Editing a nanobody against bacterial RNA polymerase subunit sigma-70

Sigma-70 target: MDKKILMDYIDACELVKETEYDISRMKKIEMVHGRVKGSDPEFPYQKKSFHVSGMTETYIDPENVKKEKNFLIERKQRAAKLKSDIEKWMNTIPSRMQRVIRMKYFEKKTWEQVADKMDKDSTGESIRKEFERFMRKK

Starting nanobody: QVQLQESGGGLVQPGGSLRLSCAASGSTSSIYRMGWYRQVPGKERELVATISSRGNTSFADSARGRFTISRGNAKNTVYLQMNNLKPEDTAVYYCWSIGPLFDDSETWGQGTQVTVSS

In silico complex, binder last:
Amino acid sequence: MDKKILMDYIDACELVKETEYDISRMKKIEMVHGRVKGSDPEFPYQKKSFHVSGMTETYIDPENVKKEKNFLIERKQRAAKLKSDIEKWMNTIPSRMQRVIRMKYFEKKTWEQVADKMDKDSTGESIRKEFERFMRKK
Amino acid sequence: QVQLQESGGGLVQPGGSLRLSCAASGSTSSIYRMGWYRQVPGKERELVATISSRGNTSFADSARGRFTISRGNAKNTVYLQMNNLKPEDTAVYYCWSIGPLFDDSETWGQGTQVTVSS
């Protein structure tokens, strides 16, 4: 497994997450207070108002939202393409290396924090070098 | 070898803004990602934001929406714009970088204090 493919998958997942957030920021949720014409025949002689409260979801900039949703589709497709290969590979490697990858690249821990979770004799540098040797494959 | 130097920390009132800068020198072409971690005394360092060499950004949940991260024109400088600051953002902010494949050692700046208090 090429470490570049692993890093590409991590980057793709992050990009999906940030794109979803960007789209959510473009939403505007408003309580709708408005006039609703009555259907009662007695009210045709006056414009009767009913105060109706509800929630409506709109977008601040529909053209930009459409563009961002298209980016999201492409970004999710890229992440899904990488995911199958990464999951298969993760299932074939030692549990120790799976834990390193999860903590360092998915949970964004520092190398010292990873070492603290592995065992009391590891340092950040020792764990980093152990992972480097594993990824290079002899 | 990469070296990182931060600037821009200080004291600010709640709701205020600060812009942190980090200048990278040395072997900067080897940098895969740069970003910011922060640390409250007695706590572990935690991620705030990162930016890749390709410009892709990522944020911790606590920073998303209030903070932005960008690179300068020369791409050796990274900026963290912090808006709507809260007392909970009080920490030492460390510039951070990580190297490429098979050489992903971490480099840290000296830290810059950010204090948010009335």
């Amino acid at each position: 497994m090429d470490k570049k493919i692993l890093m590409d998958y991590i980057d793709a997942c992050e990009l999906v997450k940030e794109t979803e957030y960007d789209i959510s920021r473009m939403k505007k949720i408003e309580m709708v207070h408005g006039r609703v014409k009555g259907s009662d025949p007695e009210f045709p002689y006056q414009k009767k108002s009913f105060h109706v409260s509800g929630m409506t979801e709109t977008y601040i900039d529909p053209e930009n939202v459409k563009k961002e949703k298209n980016f999201l589709i492409e970004r999710k497709q890229r992440a899904a393409k990488l995911k199958s290969d990464i999951e298969k590979w993760m299932n074939t490697i030692p549990s120790r290396m799976q834990r390193v990858i999860r903590m360092k690249y998915f949970e964004k821990k520092t190398w010292e924090q990873v070492a603290d979770k592995m065992d009391k004799d590891s340092t950040g540098e020792s764990i980093r070098k152990e992972f480097e040797r594993f990824m290079r494959k002899k | 070898q990469v070296q990182l130097q931060e600037s821009g920390g200080g004291l600010v009132q709640p709701g205020g803004s600060l812009r942190l800068s980090c200048a990278a020198s040395g072997s900067t072409s080897s940098i895969y990602r740069m970003g910011w971690y922060r640390q409250v005394p007695g706590k572990e360092r935690e991620l705030v934001a990162t930016i890749s060499s390709r410009g892709n950004t990522s944020f911790a949940d606590s920073a998303r929406g209030r903070f932005t991260i960008s690179r300068g024109n020369a791409k050796n400088t990274v900026y963290l714009q912090m808006n709507n600051l809260k007392p909970e953002d009080t920490a030492v902010y460390y510039c951070w970088s990580i190297g490429p494949l098979f050489d992903d050692s971490e480099t840290w700046g000296q830290g810059t204090q950010v204090t948010v208090s009335s």

The site is mostly helical. The binder's CDR1 and CDR2 face an acidic stretch of the target (Asp11, Glu14, Glu18), its framework meets the target's Lys108–Thr110 loop, and CDR3 reaches target residues including Met7, Lys104, Trp111 and Met135. Every structure and binding outcome here is a computer prediction, not a measurement. All edits are to the binder, numbered sequentially rather than by an antibody scheme, and the starting nanobody is the first lead.

1. With p.Ile98Lys, is binding tightened or loosened? Greatly loosened, by the look of the prediction. Binder Ile98, in CDR3, only grazes target Lys104, yet the variant has no reliable pose. A long, positive side chain may be unwelcome beside that lysine.

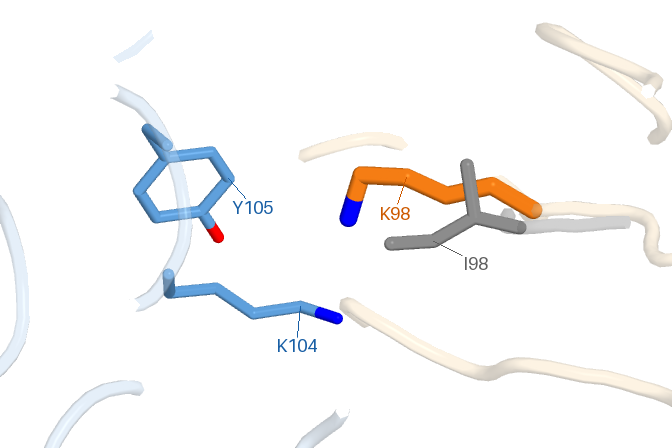
p.Ile98Lys overlaid on the earlier pose near target Lys104 and Tyr105, with the old side chain gray, the new orange and target residues blue. Throughout, dashed lines are the polar contacts of just the one model drawn; only those that persist from model to model count as bonds in the text.

2. Is p.Leu101Gly bad news for binding? Yes, predicted binding suffers badly. Leu101 in CDR3 rests against target Lys3, Lys4 and Met7. Glycine removes that greasy side chain and makes the loop more flexible, either of which could explain why no convincing pose emerges.

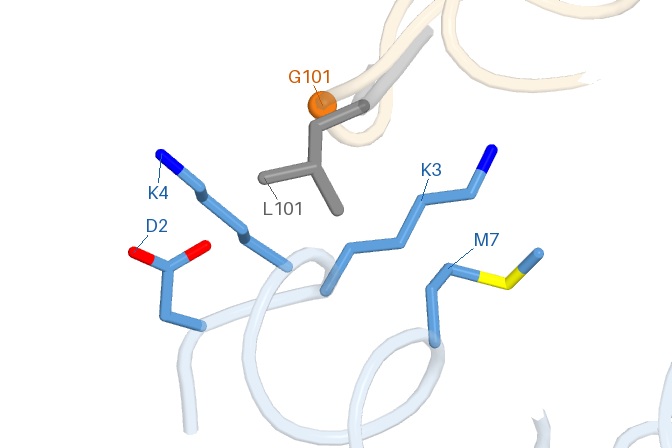
p.Leu101Gly with target Asp2, Lys3, Lys4 and Met7.

3. Is the p.Phe102Lys + p.Ser105Ala + p.Glu106Trp variant an upgrade or a downgrade? A steep predicted downgrade. In the current lead's CDR3, Phe102 lies against target Lys3, Met135 and Arg136, Ser105 touches target Arg128, and Glu106 forms a salt bridge with target Lys104. The variant cannot be placed reliably, and this candidate alone cannot apportion blame.

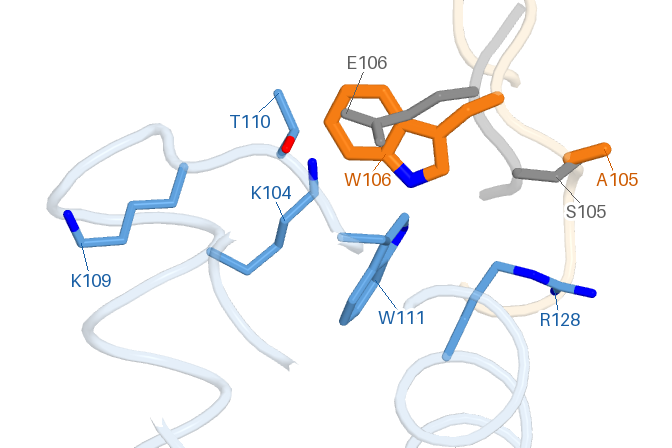
p.Glu106Trp and p.Ser105Ala overlaid on the earlier pose near target Lys104, Trp111 and Arg128.

4. Would the binder bind better or worse after p.Glu106Trp alone? Much worse, the model suggests, again with no dependable pose. Besides its salt bridge, binder Glu106 hydrogen-bonds to the backbone of target Trp111 and nestles against that residue and Thr110. Bulky, uncharged tryptophan cannot replace the carboxylate, so this edit could by itself account for the previous result.

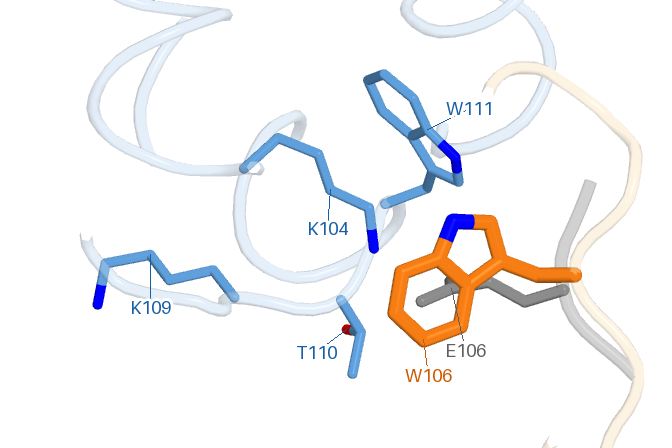
p.Glu106Trp overlaid on the earlier pose near target Lys104, Thr110 and Trp111.

5. Is p.Arg54Asn + p.Thr57Phe + p.Asp104Pro deleterious to binding? No; it is predicted to be advantageous, and this candidate becomes the current lead. In CDR2, Asn54 gives up arginine's salt bridge to target Asp11, while Phe57, like threonine, only brushes target Glu18. In CDR3, Pro104 loses aspartate's bonds to target Lys3 and Tyr105, keeps its packing and backbone hydrogen bond with Trp111, and adds packing against Phe131 and Glu132. Binder Leu101 also gains target Leu6 and Met135. Better nonpolar packing may outweigh the lost charge pairs, though no single edit can be credited.

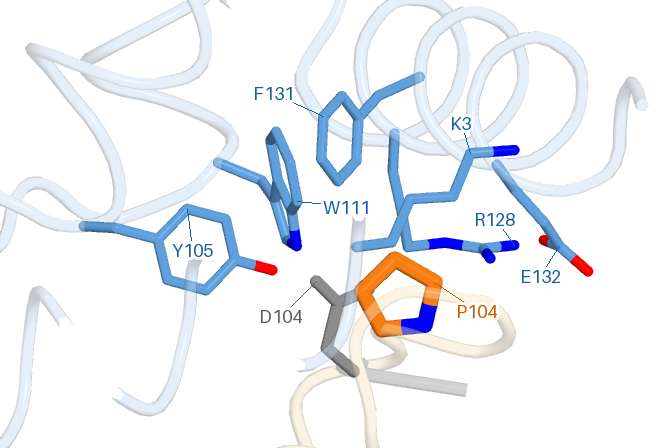
p.Asp104Pro with target Lys3, Tyr105, Trp111, Phe131 and Glu132.

6. Is binding lost with p.Leu101Phe? Yes, predicted binding declines sharply. Binder Leu101 now sits among target Lys3, Leu6, Met7, Tyr105, Phe131 and Met135. With phenylalanine the binder docks differently, putting the ring against another patch that includes target Ile86, Met90 and Phe106. The original pocket probably suits leucine's branched shape better than a large, flat ring.

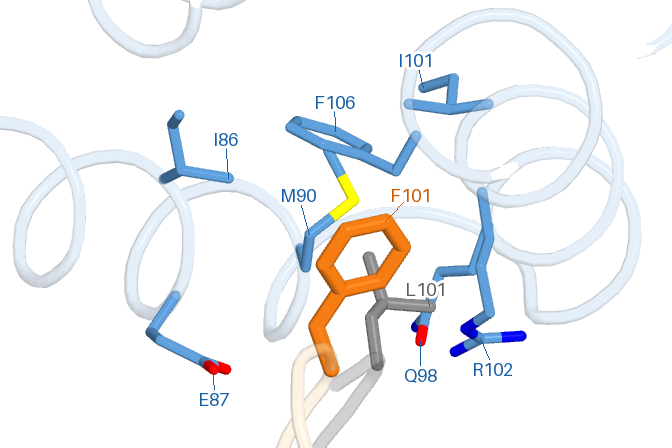
p.Leu101Phe near target Ile86, Met90 and Phe106, with the old binder overlaid on the new pose.

7. With p.Ser58Ile + p.Pro100Trp + p.Asp103Ser, is binding tightened or loosened? Loosened a great deal in the model, which finds no trustworthy pose. Ser58 in CDR2 touches target Glu14; in CDR3, Pro100 has no lasting contact and Asp103 sits near the like-charged target Glu132. These few contacts do not explain the loss, though replacing proline might disturb the loop's shape.

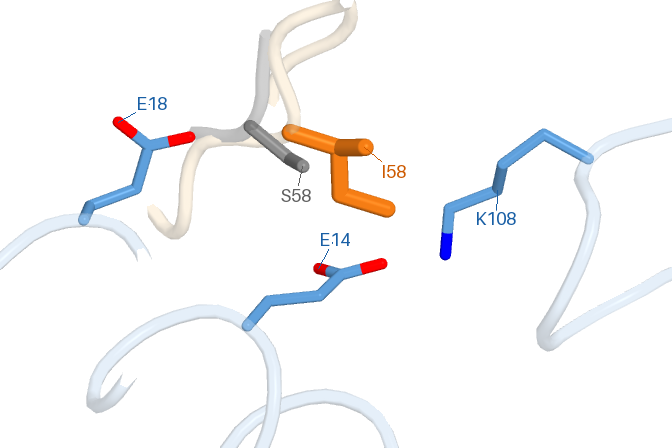
p.Ser58Ile overlaid on the earlier pose near target Glu14, Glu18 and Lys108.

8. Is p.Asp103Asn + p.Pro104Ile + p.Glu106Ala bad news for binding? Yes, predicted binding suffers heavily, and no clear pose remains. Asn103 should ease repulsion from target Glu132, but Ile104 replaces the ring fitted against target Trp111 and Phe131, and Ala106 cannot pair with target Lys104. Either change could outweigh that relief.

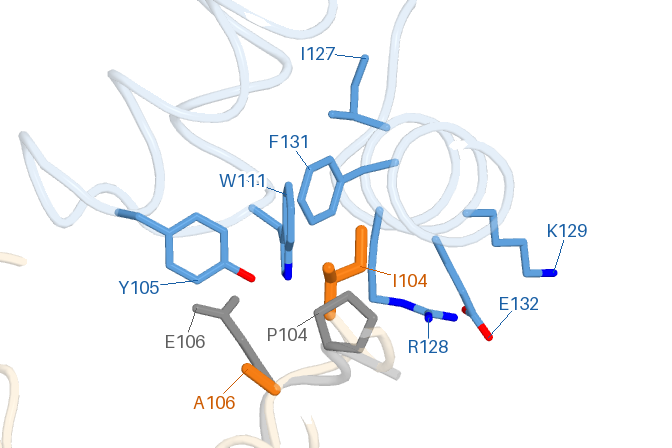
p.Pro104Ile and p.Glu106Ala overlaid on the earlier pose near target Trp111, Phe131 and Glu132.

9. Is the p.Ile98Tyr variant an upgrade or a downgrade? A major downgrade, as computed. Binder Ile98 lies just within reach of target Lys104, Tyr105 and Trp111. Tyrosine yields no settled pose despite those aromatic neighbours, perhaps because there is too little room for its ring.

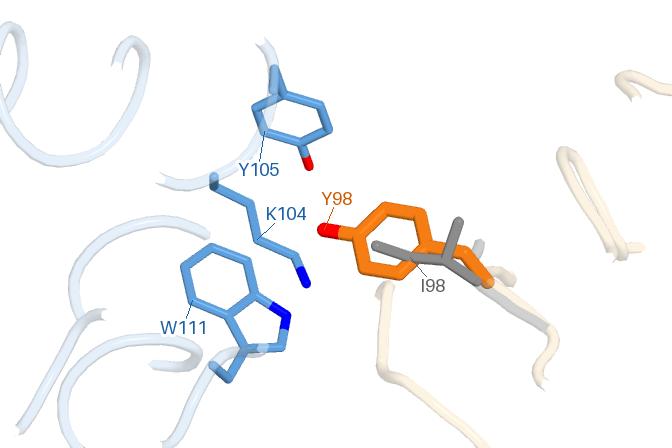
p.Ile98Tyr overlaid on the earlier pose near target Lys104, Tyr105 and Trp111.

10. Would the binder bind better or worse after p.Ile98Pro? Far worse, apparently, with no credible pose predicted. Isoleucine's faint contacts seem too minor to explain this. Proline removes a backbone NH and restricts the chain, so it may distort the base of CDR3.

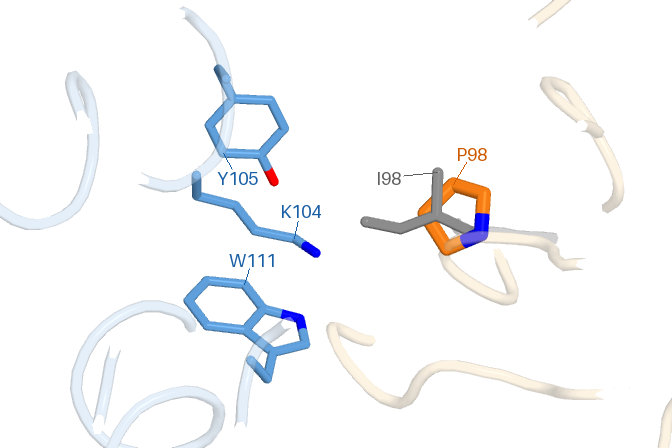
p.Ile98Pro overlaid on the earlier pose near target Lys104, Tyr105 and Trp111.

11. Is p.Ser58Tyr deleterious to binding? No; the prediction finds it advantageous, and it joins the current lead. Where serine touches only target Glu14, tyrosine reaches Glu14, Lys17, Glu18 and Lys108. Binder Asp61 also gains a salt bridge to target Lys17. The ring plausibly lies along the carbon stems of these charged side chains, while its hydroxyl suits the polar surroundings.

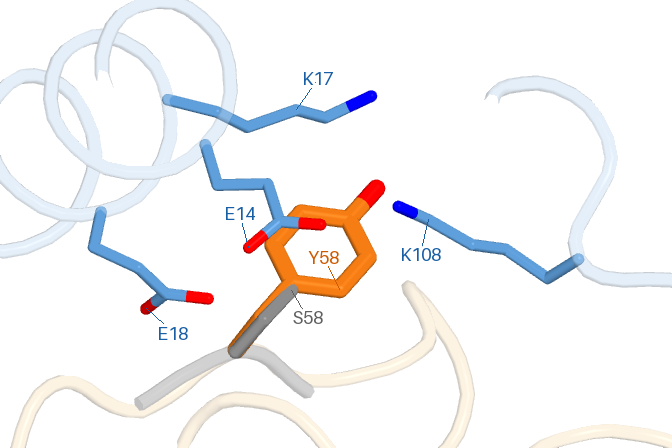
p.Ser58Tyr with target Glu14, Lys17, Glu18 and Lys108.

12. Is binding lost with p.Arg33Ile + p.Phe57Leu + p.Pro104Leu? Yes, modelled binding falls steeply, leaving no reliable pose. Arg33 in CDR1 forms salt bridges with target Asp11 and Glu14, which isoleucine cannot do. The leucines replace binder Phe57, now resting on target Glu18, and binder Pro104, beside target Trp111. Losing the charge pairs is a plausible cause, but is not tested separately.

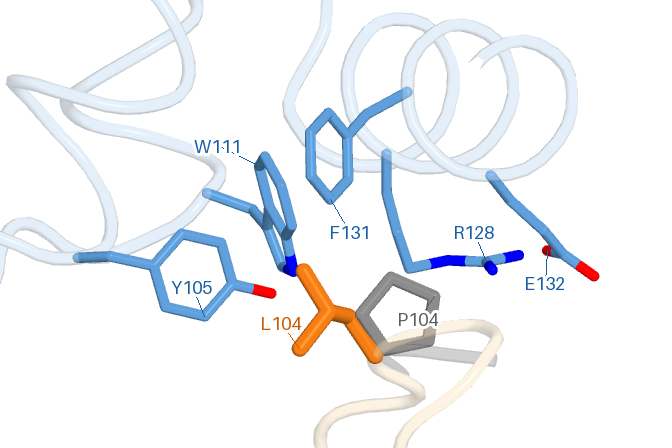
p.Pro104Leu overlaid on the earlier pose near target Trp111, Phe131 and Glu132.

13. With p.Tyr58Asp + p.Phe59Trp + p.Phe102Tyr, is binding tightened or loosened? Severely loosened, by the look of the model, and the pose shifts. Binder Asp58 forms salt bridges with target Lys17 and Lys108, but gives up tyrosine's packing and sits near the like-charged Glu14. Binder Trp59 moves its backbone hydrogen bond from target Glu18 to Lys17, and binder Tyr102 keeps target Met135 but stops packing against Arg136. Binder Arg33 and Asp61 each lose a salt bridge, so the new charge pairs seem a poor trade.

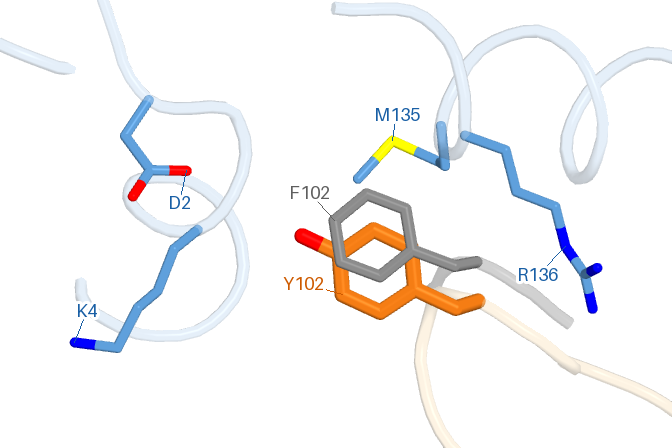
p.Phe102Tyr with target Asp2, Lys4, Met135 and Arg136.

14. Is p.Leu101Phe + p.Pro104Asp + p.Glu106Asp bad news for binding? Yes, expected binding suffers greatly. Binder Phe101 touches only target Lys3, abandoning leucine's pocket, and Asp104 merely skims target Trp111 and Arg128. The shorter Asp106 keeps the salt bridge to target Lys104 but loses the hydrogen bond to Trp111's backbone. Phe101 is a likely contributor, having already fared badly alone.

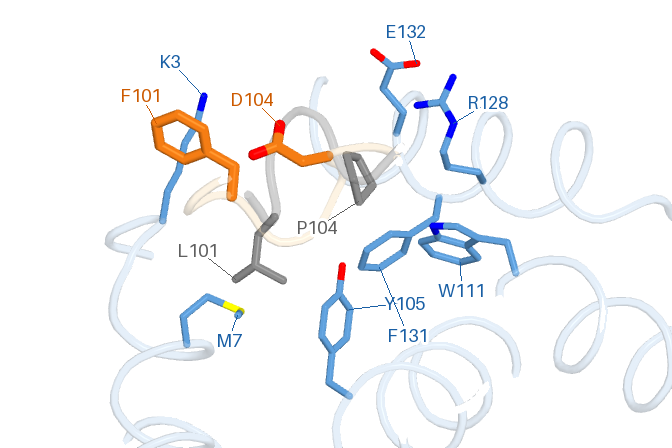
p.Leu101Phe and p.Pro104Asp with target Lys3, Met7, Trp111 and Phe131.

15. Is the p.Ile98Asn + p.Phe102Trp + p.Ser105Tyr variant an upgrade or a downgrade? Neither; it is predicted to be a sideways move, and the current lead stays. Binder Asn98 keeps isoleucine's faint contacts, suggesting that modest size matters more there than greasiness. Binder Trp102 swaps packing on target Met135 and Arg136 for Lys3 and Met7, retaining the backbone hydrogen bond to Arg136. Binder Tyr105 leans on target Arg128 instead of hydrogen-bonding to it, and binder Asp103 gains a salt bridge to target Arg136. Gains and losses may cancel.

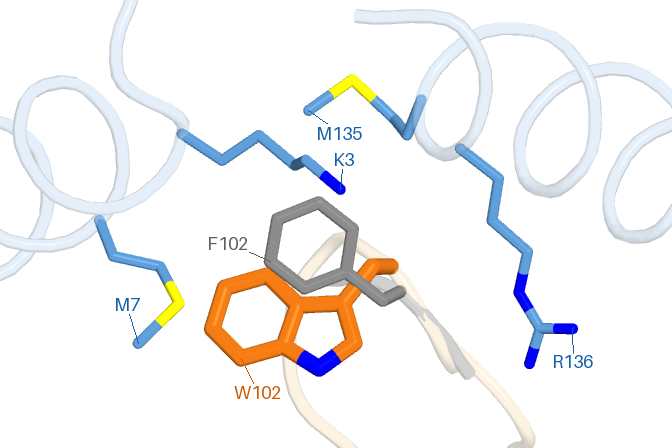
p.Phe102Trp with target Lys3, Met7, Met135 and Arg136.

The best design is candidate 11, carrying p.Arg54Asn + p.Thr57Phe + p.Ser58Tyr + p.Asp104Pro. It is predicted to bind far better than the start, with a confidently modelled interface.

Its sequence: QVQLQESGGGLVQPGGSLRLSCAASGSTSSIYRMGWYRQVPGKERELVATISSNGNFYFADSARGRFTISRGNAKNTVYLQMNNLKPEDTAVYYCWSIGPLFDPSETWGQGTQVTVSS

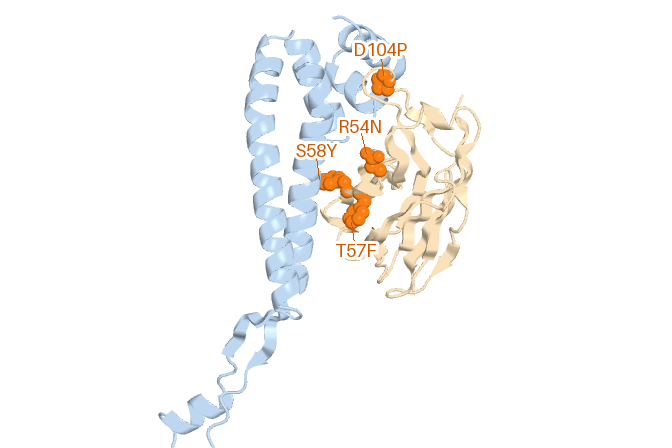
The final complex, target pale blue and binder pale orange, with side chains that differ from the start as orange spheres.

For this target, the predictions favor leucine at binder position 101, in the pocket around target Met7, Phe131 and Met135, and glutamate at 106, reaching both target Lys104 and the Trp111 backbone. They favor tyrosine at 58, spread across the target's charged surface. Proline at 104, against target Trp111 and Phe131, and arginine at 33, facing target Asp11 and Glu14, look worth keeping, although neither is tested alone. An aromatic residue at 102 fits the best designs, and the salt bridge from binder position 54 appears dispensable. The predictions argue against lysine, tyrosine or proline at 98, glycine or phenylalanine at 101, and tryptophan at 106.